# Reshaping a minibinder against a BON domain-containing protein

The target is a BON domain-containing protein from Undibacterium.

Target sequence: MDKMARLGASVKTAHLQFVLCLIAGVALPAWSGEGDELKNWFNDPFFQVSSAIAACPVPLGPYMREAEIKQEEHGRVERGTSCWMAGRCAKPNAYMYDADIGKAVRDKFAQSSAFSGTSLWVTVKRKFVWVEGCIADAKQEQALQNLVQSVPEVEHVLVNVMQGSSKKPPYEVRP

Starting binder: SIVEVIKKEIKELVLFLAELYKLYGNAKMIKDIFKKQVKKILKEVGIENFSKEEKEELLKHLKEMKKELKEILK

A model of the two together, with the target as the first chain:
């Protein structure tokens, strides 16, 4: 960009230090920031299906620190791969089913009236489904389990909810 | 080989369940998941068509993985 050239002779010393910072200095801040960054690095399905309890803490869900990526990456190529290599499964690993599972779970919630008064989040990872948040009625916990388990390809359902929002959540909270 | 891929998958299952155990502390749940997942893996690869030697190798590995899981769940 010729904006570097426009940082011209009168700011030449600042331009020189700015260019050096772009080569070395920008990399230094980026390294320090990237090491601590909490993100959904693998884009695992994570979505809210209800929001009636405003004070309900948002789950950590599939968010992780950047330092965890390499360990997670390695495991992802191993899960569900033997079935694919045997020629008996359509997708190379279990994680490749998660987008379709997530869509089906979202559709099931959209079609149900059983969860009024709740604030709920869903995470899908390796054909496991987490339901986390706050419910209005204790009977909703089993209803969540039953609804999500009915979705094709779901291998296991983990329901971690609390009634109301004033207790310590039974799930890890997003910092 | 397919046997080596299966062994790696079962090992990764144990590692995943170790992390899940840290969150929930529910050894019965973890053992139940392990049992169901191993059964599914073996069925899906067509274990009935494997040689005696392949089955024995997988059984040995499975015993080792069960032992590792029991140690993690202590």
């Amino acid at each position: 960009m010729d904006k570097m050239a426009r940082l011209g002779a009168s700011v030449k010393t600042a331009h020189l230090q700015f260019v050096l910072c772009l080569i070395a200095g920008v990399a230094l801040p980026a390294w320090s920031g990237e090491g601590d960054e909490l993100k959904n690095w693998f884009n695992d399905p994570f979505f809210q299906v209800s929001s009636a309890i405003a004070a309900c803490p948002v789950p950590l869900g599939p968010y992780m620190r950047e330092a965890e990526i390499k360990q997670e990456e390695h495991g992802r190529v191993e899960r569900g791969t033997s079935c694919w290599m045997a020629g008996r499964c359509a997708k190379p690993n279990a994680y490749m089913y998660d987008a379709d599972i997530g869509k089906a779970v979202r559709d099931k919630f959209a079609q149900s009236s059983a969860f009024s008064g709740t604030s709920l989040w869903v995470t899908v990872k390796r054909k496991f489904v987490w339901v986390e948040g706050c419910i209005a009625d204790a009977k909703q916990e089993q209803a969540l389990q039953n609804l999500v388990q009915s979705v094709p390809e779901v291998e296991h359902v983990l329901v971690n909810v609390m009634q109301g929002s004033s207790k310590k959540p039974p799930y890890e909270v997003r910092p | 080989s397919i046997v080596e891929v299966i062994k790696k998958e079962i090992k990764e299952l144990v590692l995943f369940l170790a992390e899940l155990y840290k969150l929930y502390g529910n050894a019965k749940m973890i053992k139940d998941i392990f049992k169901k997942q191993v059964k599914k893996i073996l069925k899906e690869v067509g274990i009935e068509n494997f040689s005696k030697e392949e089955k024995e190798e997988l059984l040995k590995h499975l015993k080792e993985m069960k032992k590792e899981l029991k140690e993690i769940l202590k």

Every structure and binding outcome here comes from computational prediction, not measurement.

## Trial 1: Glu12Asp and Gln37Glu

Does giving the binder aspartate in place of Glu12 and glutamate in place of Gln37 compromise predicted binding relative to the incumbent, the best design so far?

Yes, it does. The shorter Asp12 keeps target Glu78 but loses Gly75. Gln37 packs on target Phe128 and hydrogen-bonds to Glu155, whereas Glu37 bonds to His156 and puts a negative charge beside Glu155. Repulsion may contribute, and the starting design stays.

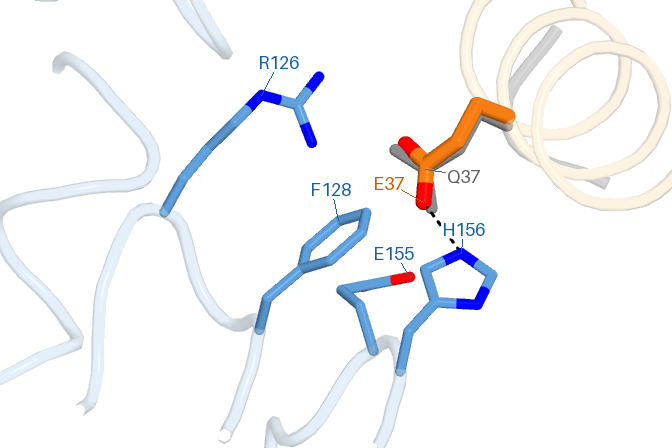
Glutamate in place of Gln37 near target Phe128, Glu155 and His156, with the old side chain gray, the new one orange and target residues blue. In every panel, a dashed line is a polar contact in that particular model; the text counts only contacts that most of the models share.

## Trial 2: Ile2Met and Phe16Ile

Do methionine in place of Ile2 and isoleucine in place of Phe16 leave predicted binding better or worse?

Far worse, with no reliable placement on the target. In the incumbent, Ile2 rests on a target helix, while Phe16 lies against target Arg126, Phe128 and Trp130. Isoleucine may be a poor substitute for that flat ring.

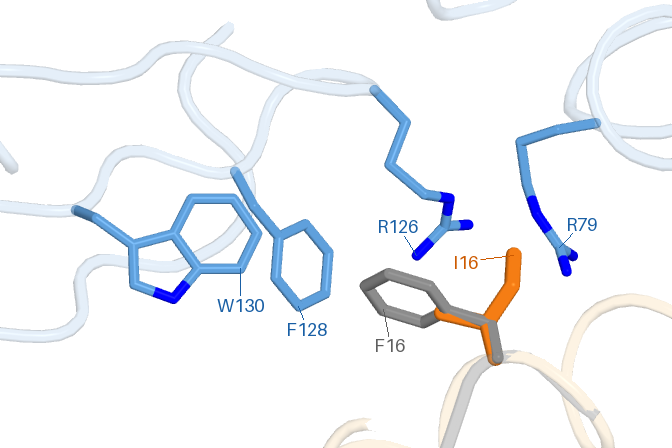
Isoleucine in place of Phe16, overlaid near target Arg126, Phe128 and Trp130.

## Trial 3: Ile6Leu and Phe16Glu

If the incumbent acquires leucine in place of Ile6 and glutamate in place of Phe16, which way does predicted binding move?

Sharply downward, and no dependable complex emerges. Ile6 only grazes target Ser82, so the likelier cause is trading Phe16's aromatic packing for a charge.

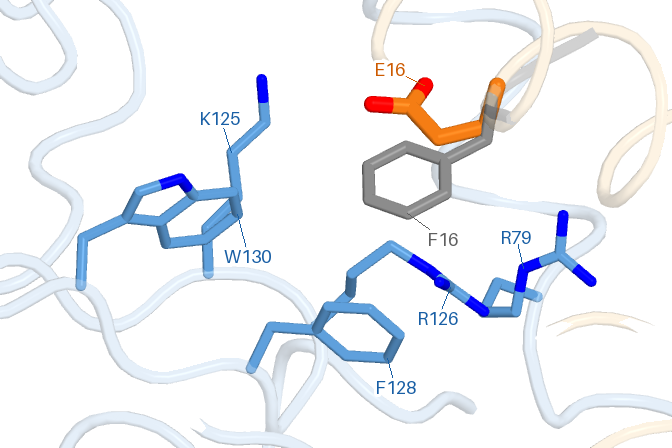
Glutamate in place of Phe16, overlaid near target Arg126, Phe128 and Trp130.

## Trial 4: Lys8Arg and Lys40Met

Do arginine in place of Lys8 and methionine in place of Lys40 compromise predicted binding?

No, they improve it, and this becomes the incumbent. Arg8 adds a salt bridge to the existing packing on target Glu78. Met40 still packs on target Glu155, giving up a salt bridge there but removing a positive charge near target Lys127. Either swap could be responsible.

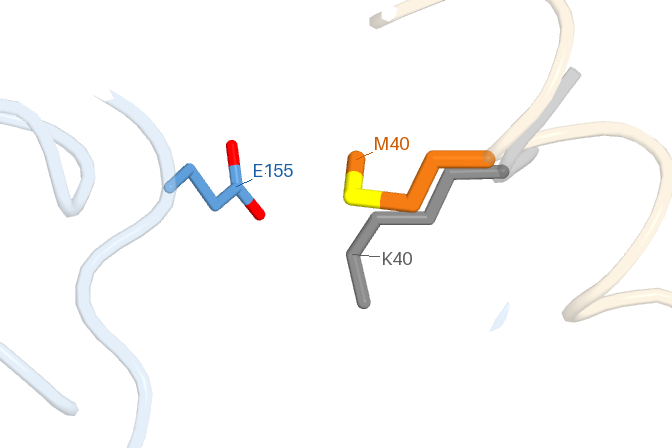
Methionine in place of Lys40 beside target Glu155.

## Trial 5: Glu12Ser, Tyr24Phe and Glu44Trp

With serine in place of Glu12, phenylalanine in place of Tyr24 and tryptophan in place of Glu44, is binding expected to be better or worse?

Much worse, and the binder's position becomes uncertain. Phenylalanine lacks the hydroxyl with which Tyr24 can hydrogen-bond to target Trp130 and Asn160. Serine may also fall short of target Glu78, and tryptophan may crowd target Cys83.

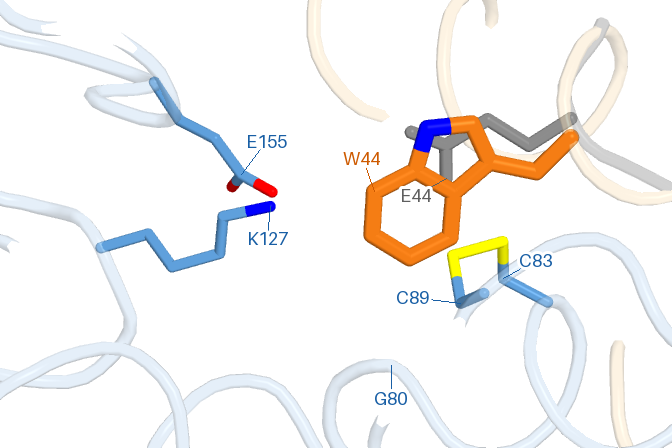
Tryptophan in place of Glu44, overlaid near target Cys83, Lys127 and Glu155.

## Trial 6: Ile6Gln and Gln37Met

Suppose the incumbent takes glutamine in place of Ile6 and methionine in place of Gln37: where does predicted binding go?

Steeply down, without a trustworthy pose. Methionine cannot reproduce Gln37's hydrogen bond to target Glu155. Ile6 hardly meets the target, but a polar replacement might unsettle the binder's own helices.

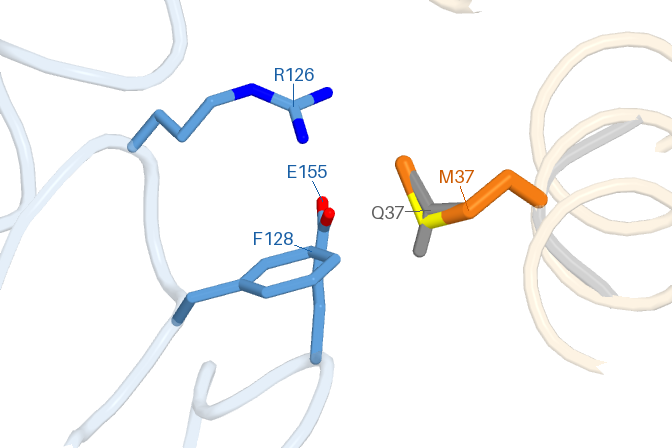
Methionine in place of Gln37, overlaid near target Arg126, Phe128 and Glu155.

## Trial 7: Glu12Asp, Phe16Leu and Ile41Val

Is predicted binding compromised by aspartate in place of Glu12, leucine in place of Phe16 and valine in place of Ile41?

Yes, severely. Asp12 merely brushes target Glu78, Leu16 keeps target Arg126 and Phe128 but loses Trp130, and position 41 remains marginal. Three smaller side chains may loosen the fit, despite a new salt bridge from binder Glu48 to target Arg88.

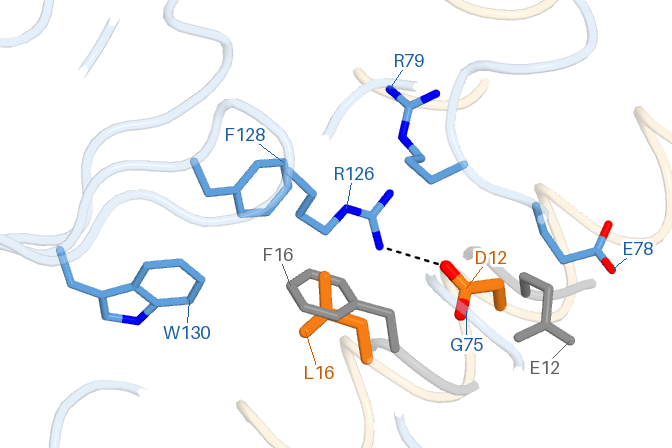
Leucine in place of Phe16 and aspartate in place of Glu12, near target Glu78, Arg126, Phe128 and Trp130.

## Trial 8: Phe16Ser and Tyr24Val

Do serine in place of Phe16 and valine in place of Tyr24 make for better or worse modelled binding?

Far worse, and the binder sits differently. Ser16 hydrogen-bonds to target Glu78, while Val24 finds no lasting partner. Removing both rings probably releases the binder from the target's strands.

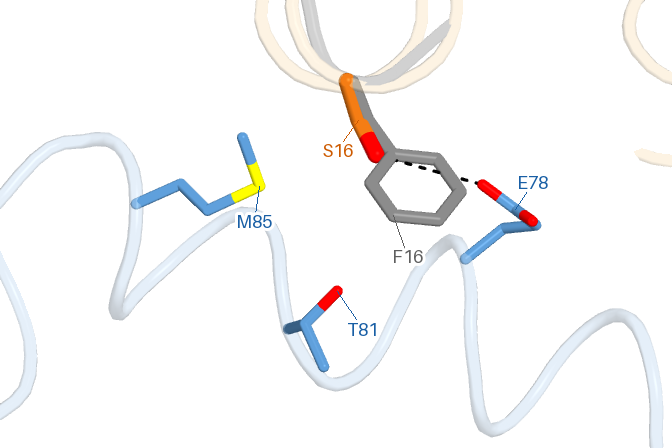
Serine in place of Phe16, overlaid near target Glu78, Thr81 and Met85.

## Trial 9: Val5Leu, Ile6Ser and Leu23Asn

Given leucine in place of Val5, serine in place of Ile6 and asparagine in place of Leu23, which way would predicted binding move?

A long way down, in another pose. Val5 nestles against target Thr81, Ser82 and Met85, but Leu5 lands on Phe128 and His156. Ser6 and Asn23 hold no stable contact, so the packing on target Glu172 goes too.

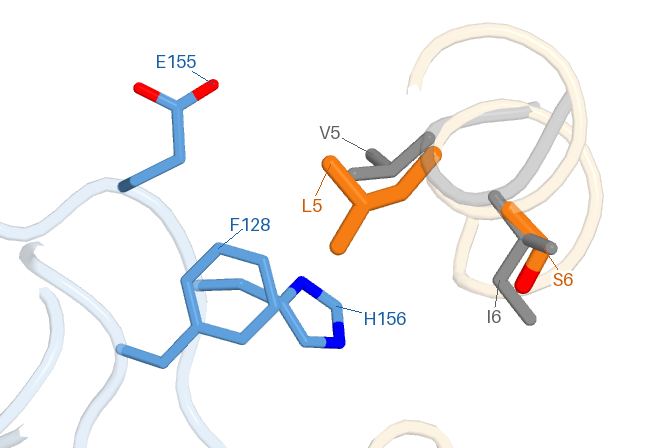
Leucine in place of Val5 and serine in place of Ile6, overlaid near target Phe128, Glu155 and His156.

## Trial 10: Arg8Phe, Glu9Gln and Glu19Gln

Do phenylalanine in place of Arg8 and glutamine in place of both Glu9 and Glu19 compromise predicted binding?

Yes, badly, leaving no credible pose. Phe8 cannot form the salt bridge to target Glu78. Glu9 hydrogen-bonds to target Ser82 and the Gly80 backbone, where neutral glutamine may be a weaker acceptor. Glu19 has no regular target partner to lose.

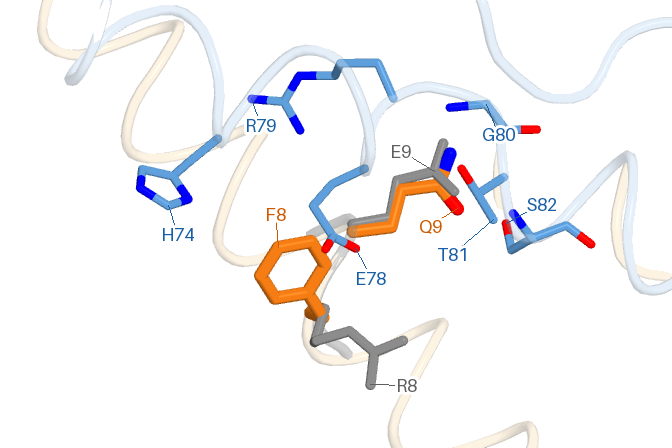
Glutamine in place of Glu9 and phenylalanine in place of Arg8, overlaid near target Glu78, Gly80 and Ser82.

## Trial 11: Leu13Ala, Glu19Lys and Leu58Ile

Is predicted binding better or worse with alanine in place of Leu13, lysine in place of Glu19 and isoleucine in place of Leu58?

Better, and all three carry forward. Lys19 gains a salt bridge to target Glu72. Position 13 still only skims target Arg126, and position 58 stays off the interface. Binder Glu12 and Gln37 now engage Arg126, perhaps because alanine makes room, although Phe16 loses target Trp130 and Ile2 loses some packing.

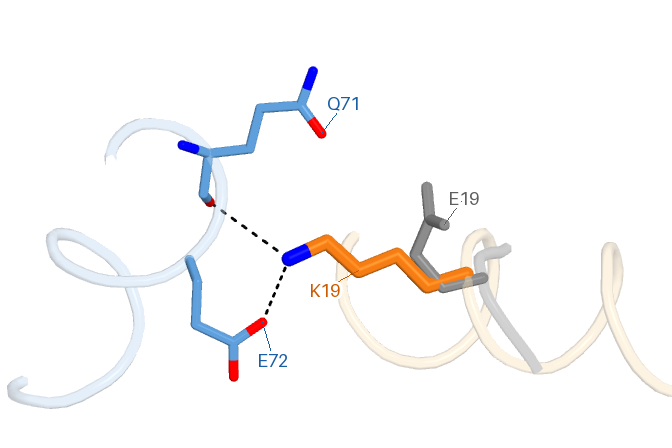
Lysine in place of Glu19 near target Gln71 and Glu72.

## Trial 12: Lys19Asn, Tyr24Asn and Ile33Ser

If the incumbent gains asparagine in place of both Lys19 and Tyr24, and serine in place of Ile33, where does expected binding head?

Far downward, with the binder repositioned. The salt bridge to target Glu72 and the hydrogen bonds to target Trp130 and Asn160 disappear. Ser33 meets target Gln71 through a backbone hydrogen bond, abandoning Ile33's packing on Phe128 and His156.

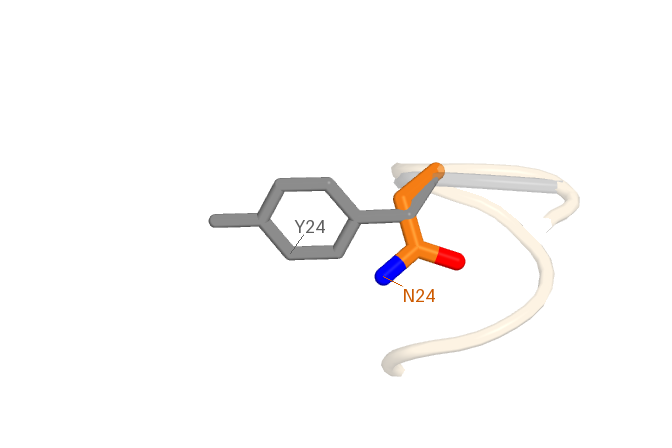
Asparagine in place of Tyr24, overlaid, with no target residue near enough to draw.

## Trial 13: Val5Ile, Phe16Glu and Val45Ser

Do isoleucine in place of Val5, glutamate in place of Phe16 and serine in place of Val45 compromise modelled binding?

Yes, greatly. Ile5 and Ser45 keep their predecessors' contacts. Glu16 forms salt bridges with target Arg79 and Arg126 but loses Phe128, while binder Glu9, Glu12 and Gln37 lose bonds to those arginines. The new acid seems to compete for partners already taken.

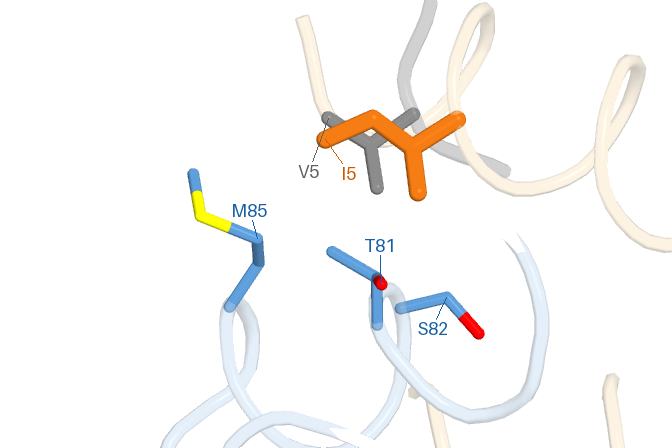
Isoleucine in place of Val5 against target Thr81, Ser82 and Met85.

## Trial 14: Glu12Asp and Gln37Glu

On the present incumbent, do aspartate in place of Glu12 and glutamate in place of Gln37 leave predicted binding better or worse?

Better, so both are kept. Asp12 retains the salt bridge to target Arg126. Glu37 turns a hydrogen bond into salt bridges with target Arg126 and Arg79, though it lies near Glu155. The same pair lost in trial 1; the intervening swaps have apparently brought these arginines within reach.

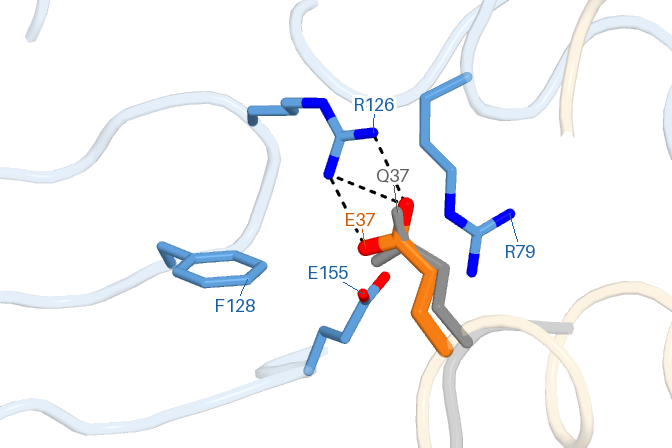
Glutamate in place of Gln37 among target Arg79, Arg126, Phe128 and Glu155.

## Trial 15: Glu9Arg, Asp12Val and Phe16Ala

Imagine arginine in place of Glu9, valine in place of Asp12 and alanine in place of Phe16: which way does predicted binding move?

Sharply down, with no settled placement. The swaps remove the acids paired with target Arg79 and Arg126, along with a ring on target Phe128. Arg9 probably repels Arg79 as well.

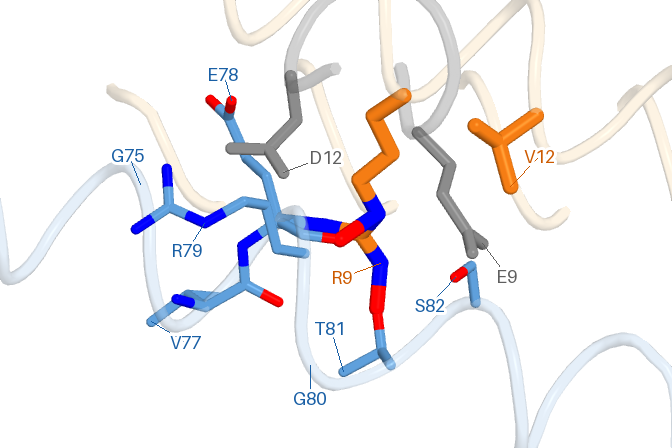
Arginine in place of Glu9 and valine in place of Asp12, overlaid near target Glu78, Arg79 and Ser82.

## Trial 16: Ile6Val, Ile33Met and Glu37Met

Do valine in place of Ile6 and methionine in place of both Ile33 and Glu37 compromise predicted binding?

Yes, heavily, and no convincing complex forms. Met37 cannot supply the salt bridges to target Arg79 and Arg126. Met33 may fit target Phe128 and His156 less well, while Ile6's faint contact explains little.

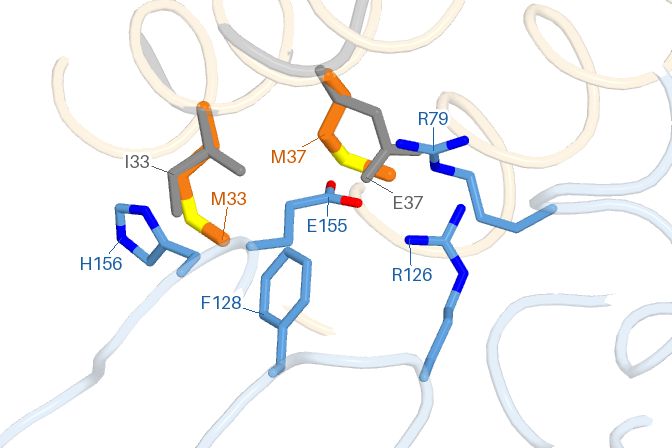
Methionine in place of Glu37 and Ile33, overlaid near target Arg79, Arg126, Phe128 and His156.

## The resulting design

The best design comes from trial 14 and also carries the swaps from trials 4 and 11. It is predicted to bind far better than the start, with a confidently modelled interface.

Final binder: SIVEVIKREIKDAVLFLAKLYKLYGNAKMIKDIFKKEVKMILKEVGIENFSKEEKEEILKHLKEMKKELKEILK

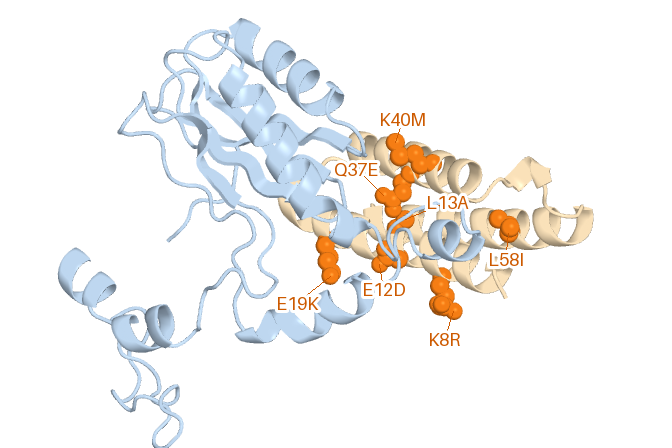
The final complex, with the target pale blue, the binder pale orange and changed side chains as orange spheres.

## What this target wants

The predictions favor matched charges: binder Arg8 and Lys19 facing target Glu78 and Glu72, and binder Glu9, Asp12 and Glu37 serving target Arg79 and Arg126. The gain from Asp12 and Glu37 appears only once those arginines are engaged.

They also favor binder Phe16 and hydrophobic Ile33 on target Phe128, Tyr24 hydrogen-bonding to target Trp130 and Asn160, and compact Val5 against the helix bearing target Ser82.

They disfavor replacing either ring, removing Glu9's negative charge, putting methionine at position 37 or adding an acid at position 16. Because swaps always come in groups, each single-position preference remains an inference.